Engineer: The starting design is a nanobody against a DUF5710 domain-containing protein from an archaeon. How does it sit?

Target: MTLNYKKSENIFVLKCSFSEKNQAKDTGFHWNPTKKWWWTKNVESASLFSGYANDATLEYLVEELKKIQKNRGF

Starting nanobody: QVQLQESGGGLVQAGGSLRLSCAASGRTISDFLMGWFRQAPGKEREFVAAIYRIGGTTNYADSVKGRFTISRDNAKNTVYLQMNSLKPEDTAVYYCAAIGLDSGGRLADYWGQGTQVTVSS

Computed backbone of the complex, before any changes:
Amino acid sequence: MTLNYKKSENIFVLKCSFSEKNQAKDTGFHWNPTKKWWWTKNVESASLFSGYANDATLEYLVEELKKIQKNRGF
Amino acid sequence: QVQLQESGGGLVQAGGSLRLSCAASGRTISDFLMGWFRQAPGKEREFVAAIYRIGGTTNYADSVKGRFTISRDNAKNTVYLQMNSLKPEDTAVYYCAAIGLDSGGRLADYWGQGTQVTVSS
């Protein structure tokens, strides 16, 4: 499986096999039947699959996680 | 660094209940996405439940929805998994996980050593 951030749509896309679909569904990803991919805007849902992310997606995840942590420190 | 220690596992009859605890030390659990995973012999580790840092949003595997409840107590630095209506299929080693940033600002995941849950018919 692979995790990619699509900047143009501001979503994380998880590409996985049919046998892996429950991992996507159970962690809060949504199925797009037209594009045939699992997607989420939720950074924490995406972070569960960070081990499958390319370097650019990892950088974006880290940046968004830092924002979440900083906002909590108000 | 975060250290996670699970407890509360054991042998229980089908239809019974158990509450698992995951005590954290080193850092506050409020900094992390906290989750439970399980692994039965000869199977891949599977997601069970997660509780998110913000808003306390939860997600569950379909196989446990309505039976299991994840919660956290930030004051005790502990995450819980209340498991009701247990089935033999729930037999596994249950792992607590914390996912977030390490001291260097890098993405990290921390795992406990696991606690055995055995559900007899």

Analyst: Every structure and binding outcome here comes from a model's prediction, with no assay behind it. Numbering runs sequentially along each chain.

In CDR1, the binder's S30 and D31 engage target R72, while L33 rests on target E44 and L48. In CDR2, Y52 hydrogen-bonds to target S45, R53 forms a salt bridge with target E44, and I54 touches target I68. In CDR3, I99 meets target L48, L101 lies against target V62, L65 and K66, and L107 reaches target S50. Framework residues F47, A61 and D62 cover the target's K25 to T27 stretch.

Engineer: What happens with F32A and L107N?

Analyst: This mutant scores below the starting design. Binder F32 has no stable target contact to begin with, while L107 leans on target S50. The mutant has no reliable pose, so its contacts are unknown. Both swaps remove nonpolar bulk, but their effects can't be separated.

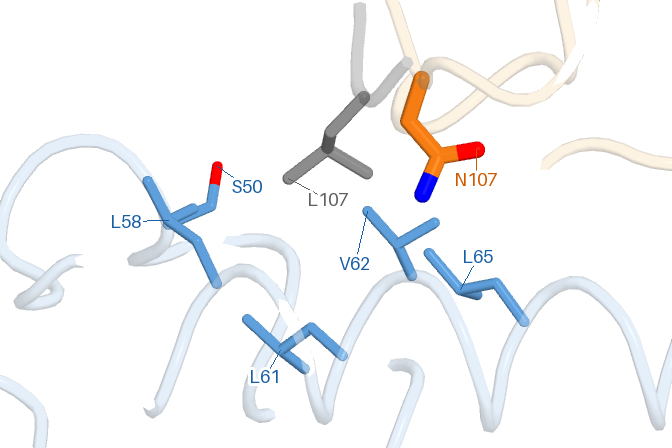
L107N is overlaid on the earlier pose near target S50, L58 and L65, with the old side chain gray, the new one orange and target residues blue. The close-ups each come from a single predicted structure, whose polar contacts are dashed; only those that persist from model to model count as bonds in the text.

Engineer: And D31W alone?

Analyst: It is predicted to diminish binding. Tryptophan can't make the CDR1 aspartate's salt bridge to target R72, and the model finds no convincing placement for the mutant. Either the lost charge or the added bulk could be responsible.

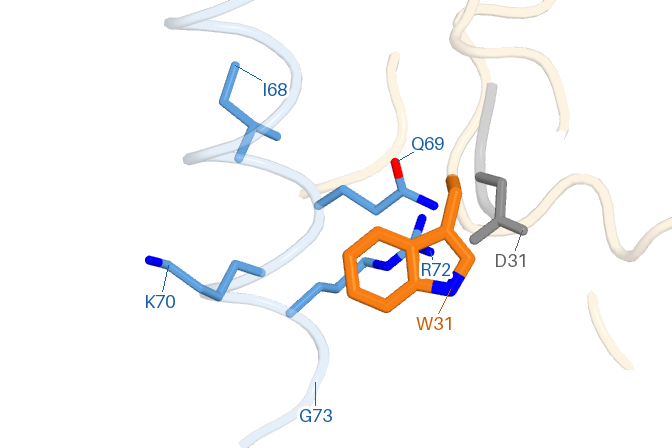
D31W is overlaid on the earlier pose near target Q69 and R72.

Engineer: What about S30Y with L33H?

Analyst: The pair also scores below the starting design, which remains the best design so far. Originally, binder S30 makes a backbone hydrogen bond with target R72, and L33 contacts target E44 and L48. With two rings in their place the pose is uncertain, and neither swap can be singled out.

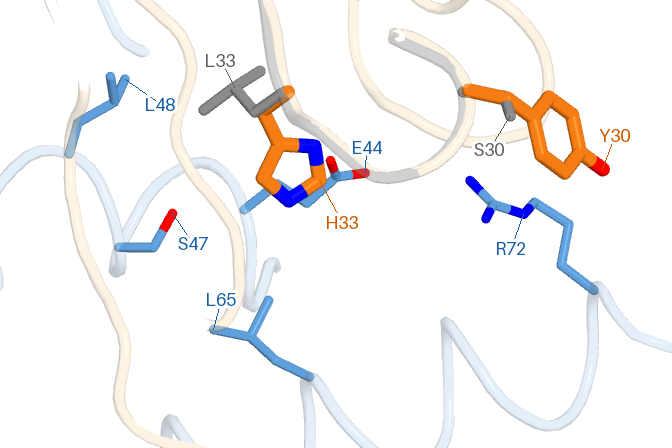
L33H and S30Y are overlaid on the earlier pose near target E44, L48 and R72.

Engineer: How do L33I, R53L and L107M fare?

Analyst: They are predicted to boost binding greatly, and all three carry forward. Binder I33 keeps contact with target E44 but leaves L48. L53 gives up arginine's salt bridge, yet lies against target E44, I68 and R72, with backbone hydrogen bonds to E44 and R72. M107 extends beyond target S50 to L58, V62 and L65, a nonpolar patch that plausibly suits a flexible methionine. Binder D31 also gains a backbone hydrogen bond with target Q69. This mutant alone can't apportion the credit.

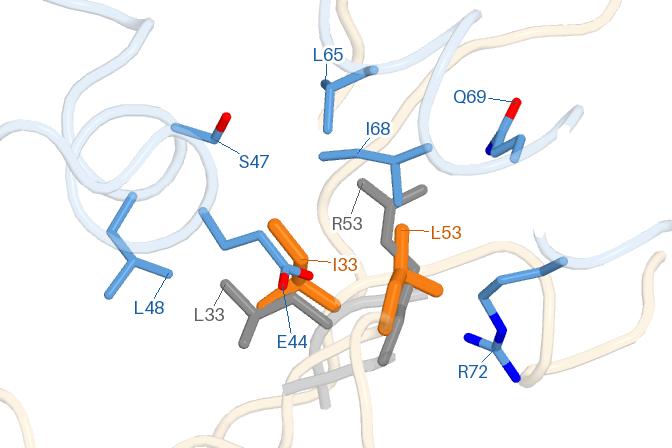
R53L and L33I are shown with target E44, L48, I68 and R72.

Engineer: From there, what do Y52R and L53K do?

Analyst: The mutant scores far below the best design so far. In CDR2, R52 preserves tyrosine's contact with target E44 and its hydrogen bond to S45. K53 keeps the backbone bonds but rests on target Q69 instead of E44, I68 and R72. Losing that nonpolar fit may matter, though the aromatic ring disappears at the same time.

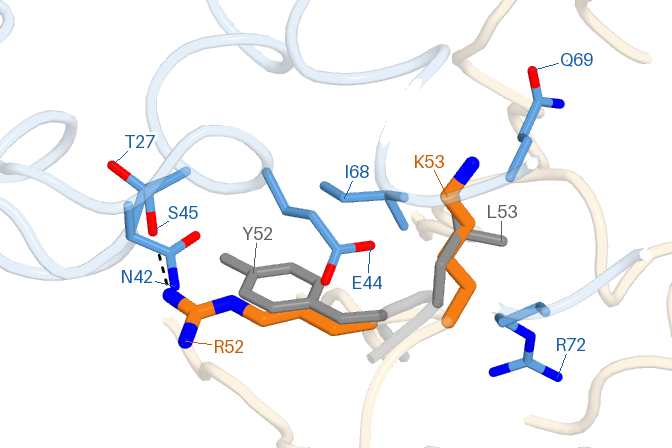
L53K and Y52R are shown with target E44, S45, Q69 and R72.

Engineer: Suppose L53K comes with Y52N and G105L.

Analyst: Predicted binding diminishes sharply, and no dependable pose emerges. The swaps replace both CDR2 side chains lying on target E44 and enlarge a CDR3 glycine that only grazes target V62 and K66. Their separate costs are unknown.

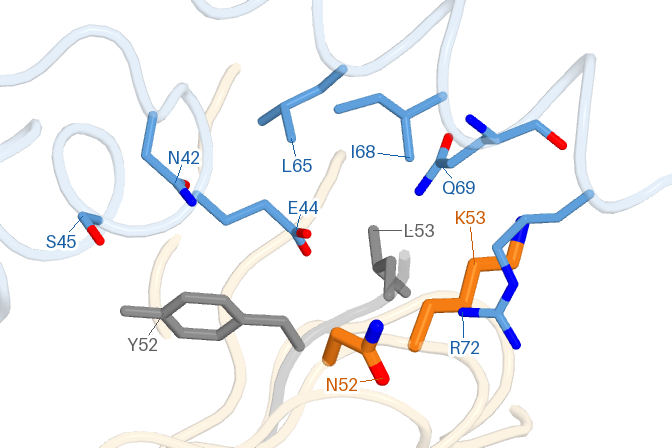
L53K and Y52N are overlaid on the earlier pose near target E44, S45 and I68.

Engineer: What about Y52F by itself?

Analyst: It scores above the best design so far and takes its place. Removing the hydroxyl ends the hydrogen bond to target S45, but the ring now lies against target E44, S45 and L48. Binder N59 also loses its hydrogen bonds to the backbone of target D26 and T27. The inference is that a snug nonpolar ring is worth more here than those polar links.

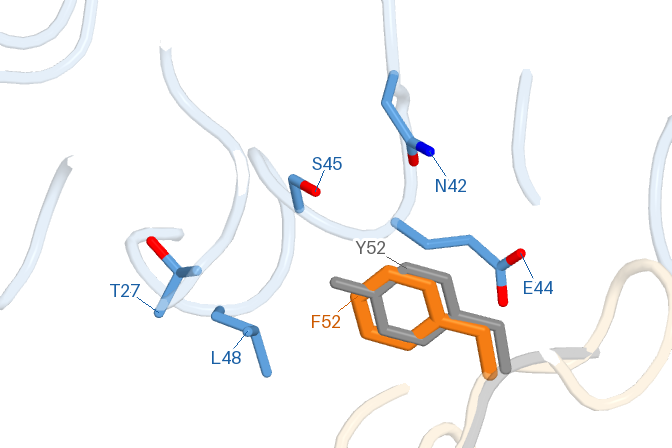
Y52F is shown with target E44, S45 and L48.

Engineer: And L53R, restoring the original residue?

Analyst: That swap is predicted to diminish binding greatly. Arginine touches target I68 and Q69, without regaining its salt bridge to E44. It loses leucine's close fit against target E44 and R72, and both it and binder S30 lose their backbone bonds with that R72. This isolates leucine's value, and suggests that a positive charge sits poorly beside the target's arginine.

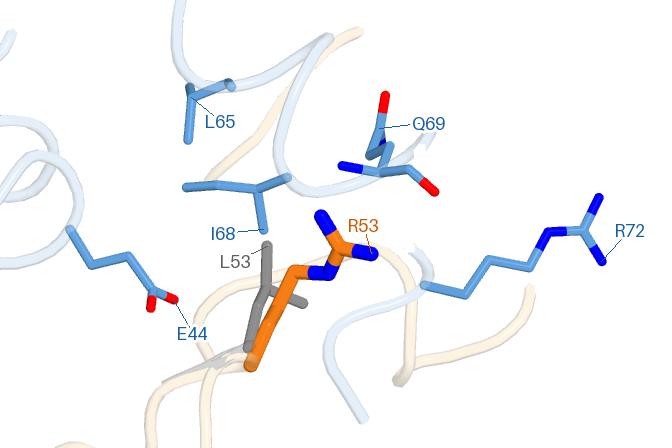
L53R is shown with target E44, I68, Q69 and R72.

Engineer: How does the mutant with D31G, F32W and R106K do?

Analyst: It scores well below the best design so far. Beforehand, binder D31 has its backbone bond with target Q69, F32 has no lasting contact, and R106 just brushes target V62. Afterward the placement is unreliable. Glycine and tryptophan might reshape CDR1, but the contacts can't establish that.

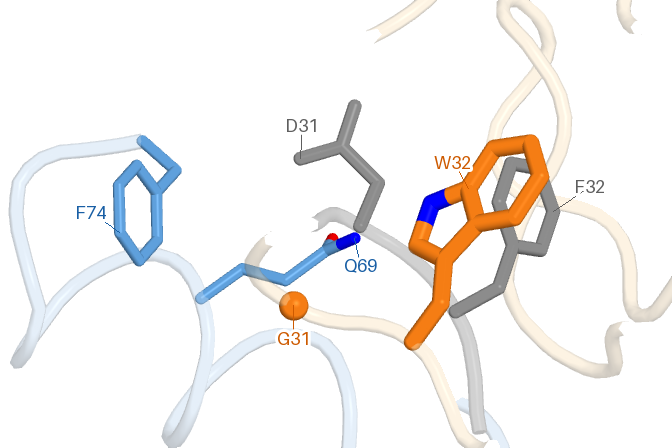
F32W and D31G are shown with target Q69 and F74.

Engineer: What comes of N59I with D109H?

Analyst: Together they are predicted to boost binding, and both are kept. In CDR2, N59 only skims target D26 to G28, whereas isoleucine settles against T27, whose methyl group offers a nonpolar surface. In CDR3, D109 has no steady partner, whereas histidine contacts target L48 and hydrogen-bonds to S50. Binder I99 also picks up target L48 as F52 lets go of it. Either swap, or both, could account for the gain.

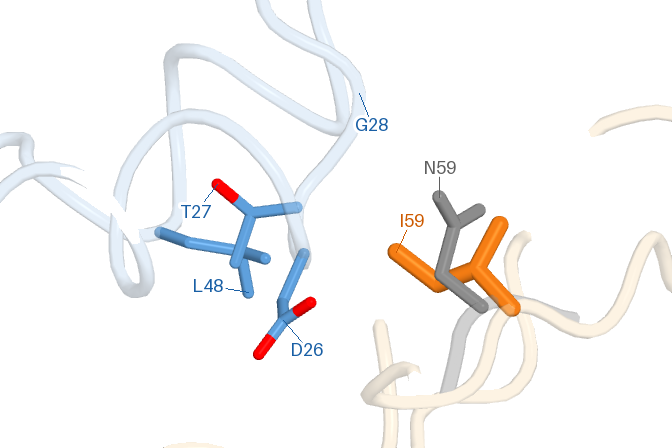
N59I is shown with target D26, T27 and G28.

Engineer: What about S30N, F52W and G100D?

Analyst: This mutant scores far below the best design so far. Binder N30 touches target F74 in place of serine's backbone bond with R72. W52 adds target L48 to the ring's contacts, while D100 finds no stable partner near target L65. Binder L53 loses contact with target R72, and I54 loses a backbone bond with target E44. The loops may be displaced, though no one swap can be blamed.

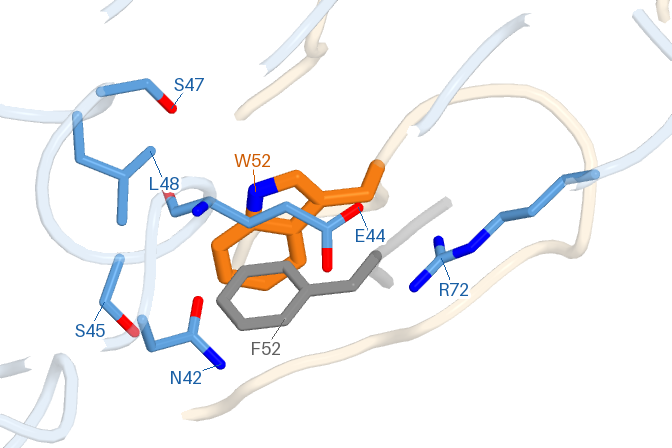
F52W is shown with target E44, S45 and L48.

Engineer: And M107W?

Analyst: Binding is predicted to diminish. Tryptophan retains methionine's contacts with target S50, L58, L61 and L65, adds S47 and V62, and hydrogen-bonds to S50. These contacts don't explain the drop. Perhaps the rigid ring fits less comfortably than a flexible chain.

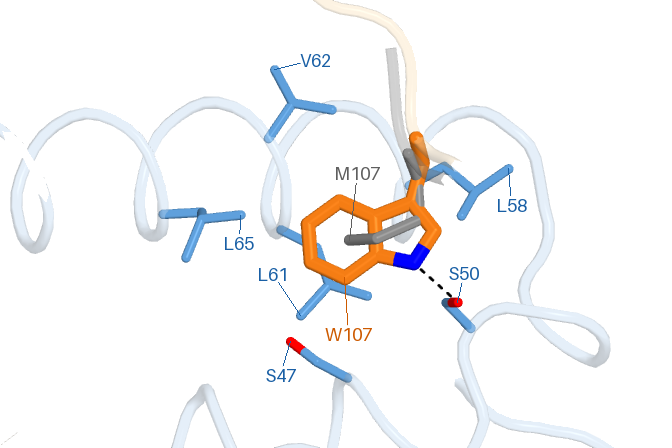
M107W is shown with target S50, L58, L61 and L65.

Engineer: What do I33Q, I59Q and H109G do together?

Analyst: They score far below the best design so far. Both glutamines keep their predecessors' contacts and add hydrogen bonds, Q33 to target S47 and the E44 backbone, Q59 to the target D26 backbone. Glycine drops histidine's links to target L48 and S50, and binder I99 loses target S47. The new bonds may not repay that loss and the cost of pulling polar groups out of water.

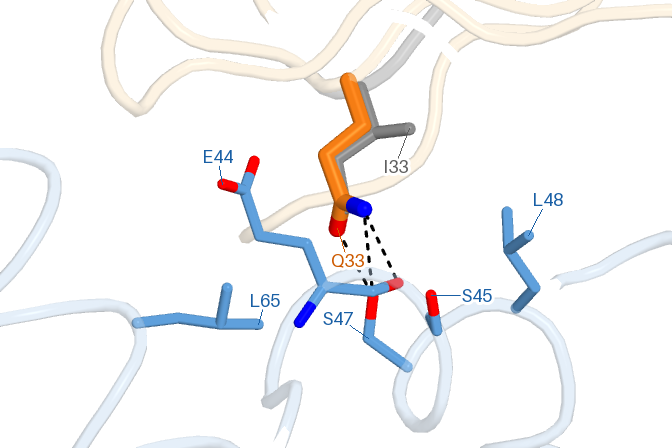
I33Q is shown with target E44, S47 and L48.

Engineer: How about I33R alone?

Analyst: It scores below the best design so far. Arginine still lies against target E44 and adds a salt bridge to it. However, binder D31 loses its backbone bond with target Q69, and M107 loses target L61. A compact nonpolar side chain seems to seat the surrounding loops better.

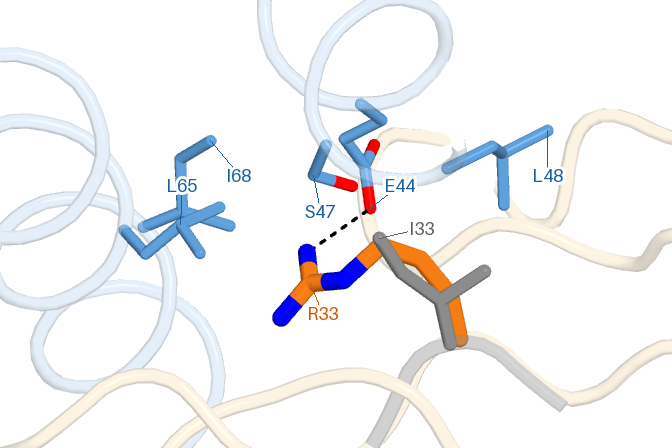
I33R is shown with target E44, L48 and L65.

Engineer: And F52A?

Analyst: Predicted binding diminishes steeply. The ring covers target E44 and S45, while alanine scarcely reaches E44. Binder L53 also loses contact with target R72, and the backbone bonds from binder I54 to target E44 and from binder D31 to target Q69 disappear. The ring probably helps position its neighbors as well as making contact itself.

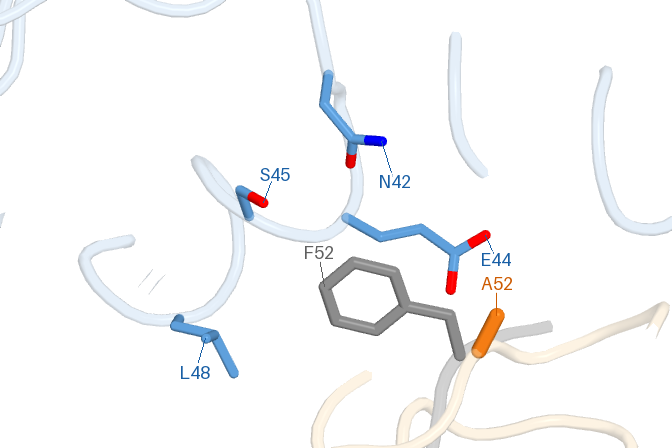
F52A is shown with target E44, S45 and L48.

Engineer: What happens with D31H, I59L and I99R?

Analyst: The mutant scores far below the best design so far. Binder H31 touches target F74 instead of bonding with Q69, and L59 stays on target T27. R99 makes only glancing contact where isoleucine sits firmly on target S47 and L48. Putting a charge at that nonpolar contact is a plausible cause, but it isn't isolated.

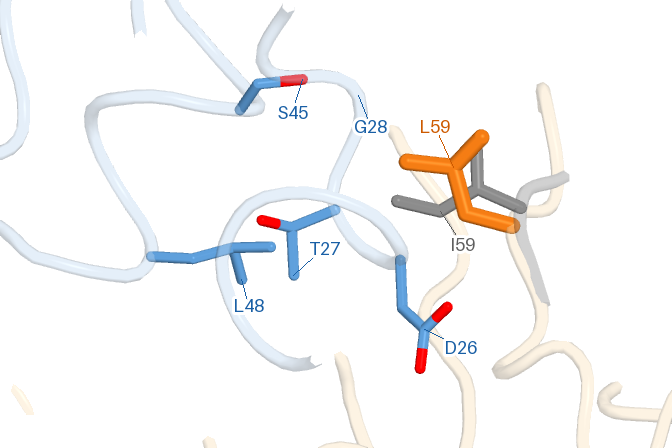
I59L is shown with target D26, T27 and G28.

Engineer: Which design is best overall?

Analyst: The one carrying L33I, Y52F, R53L, N59I, L107M and D109H. It scores far above the start, and its predicted interface is confident.

Final nanobody: QVQLQESGGGLVQAGGSLRLSCAASGRTISDFIMGWFRQAPGKEREFVAAIFLIGGTTIYADSVKGRFTISRDNAKNTVYLQMNSLKPEDTAVYYCAAIGLDSGGRMAHYWGQGTQVTVSS

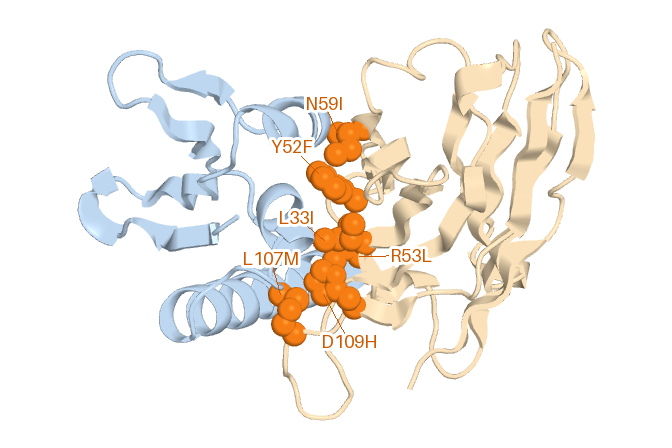
The final complex shows the target in pale blue, the binder in pale orange and the side chains that differ from the start as orange spheres.

Engineer: So what does this target want from a binder?

Analyst: The predictions favor well-fitted nonpolar side chains, even around the charged target E44. Single swaps support phenylalanine at binder position 52, leucine at 53 against target I68 and R72, isoleucine over arginine at 33, and methionine over tryptophan at 107 on the target's leucine patch.

Isoleucine at binder 59 on target T27 and histidine at 109 by target L48 and S50 are favored as a pair. The best design also keeps I54, I99 and L101 on the target's helices, and the backbone hydrogen bonds of S30 and D31, though several of these are never changed alone.

The predictions argue against arginine at binder 33 or 53, removing the ring at 52, and tryptophan at 31 or 107. An extra salt bridge or hydrogen bond is no guarantee of better predicted binding.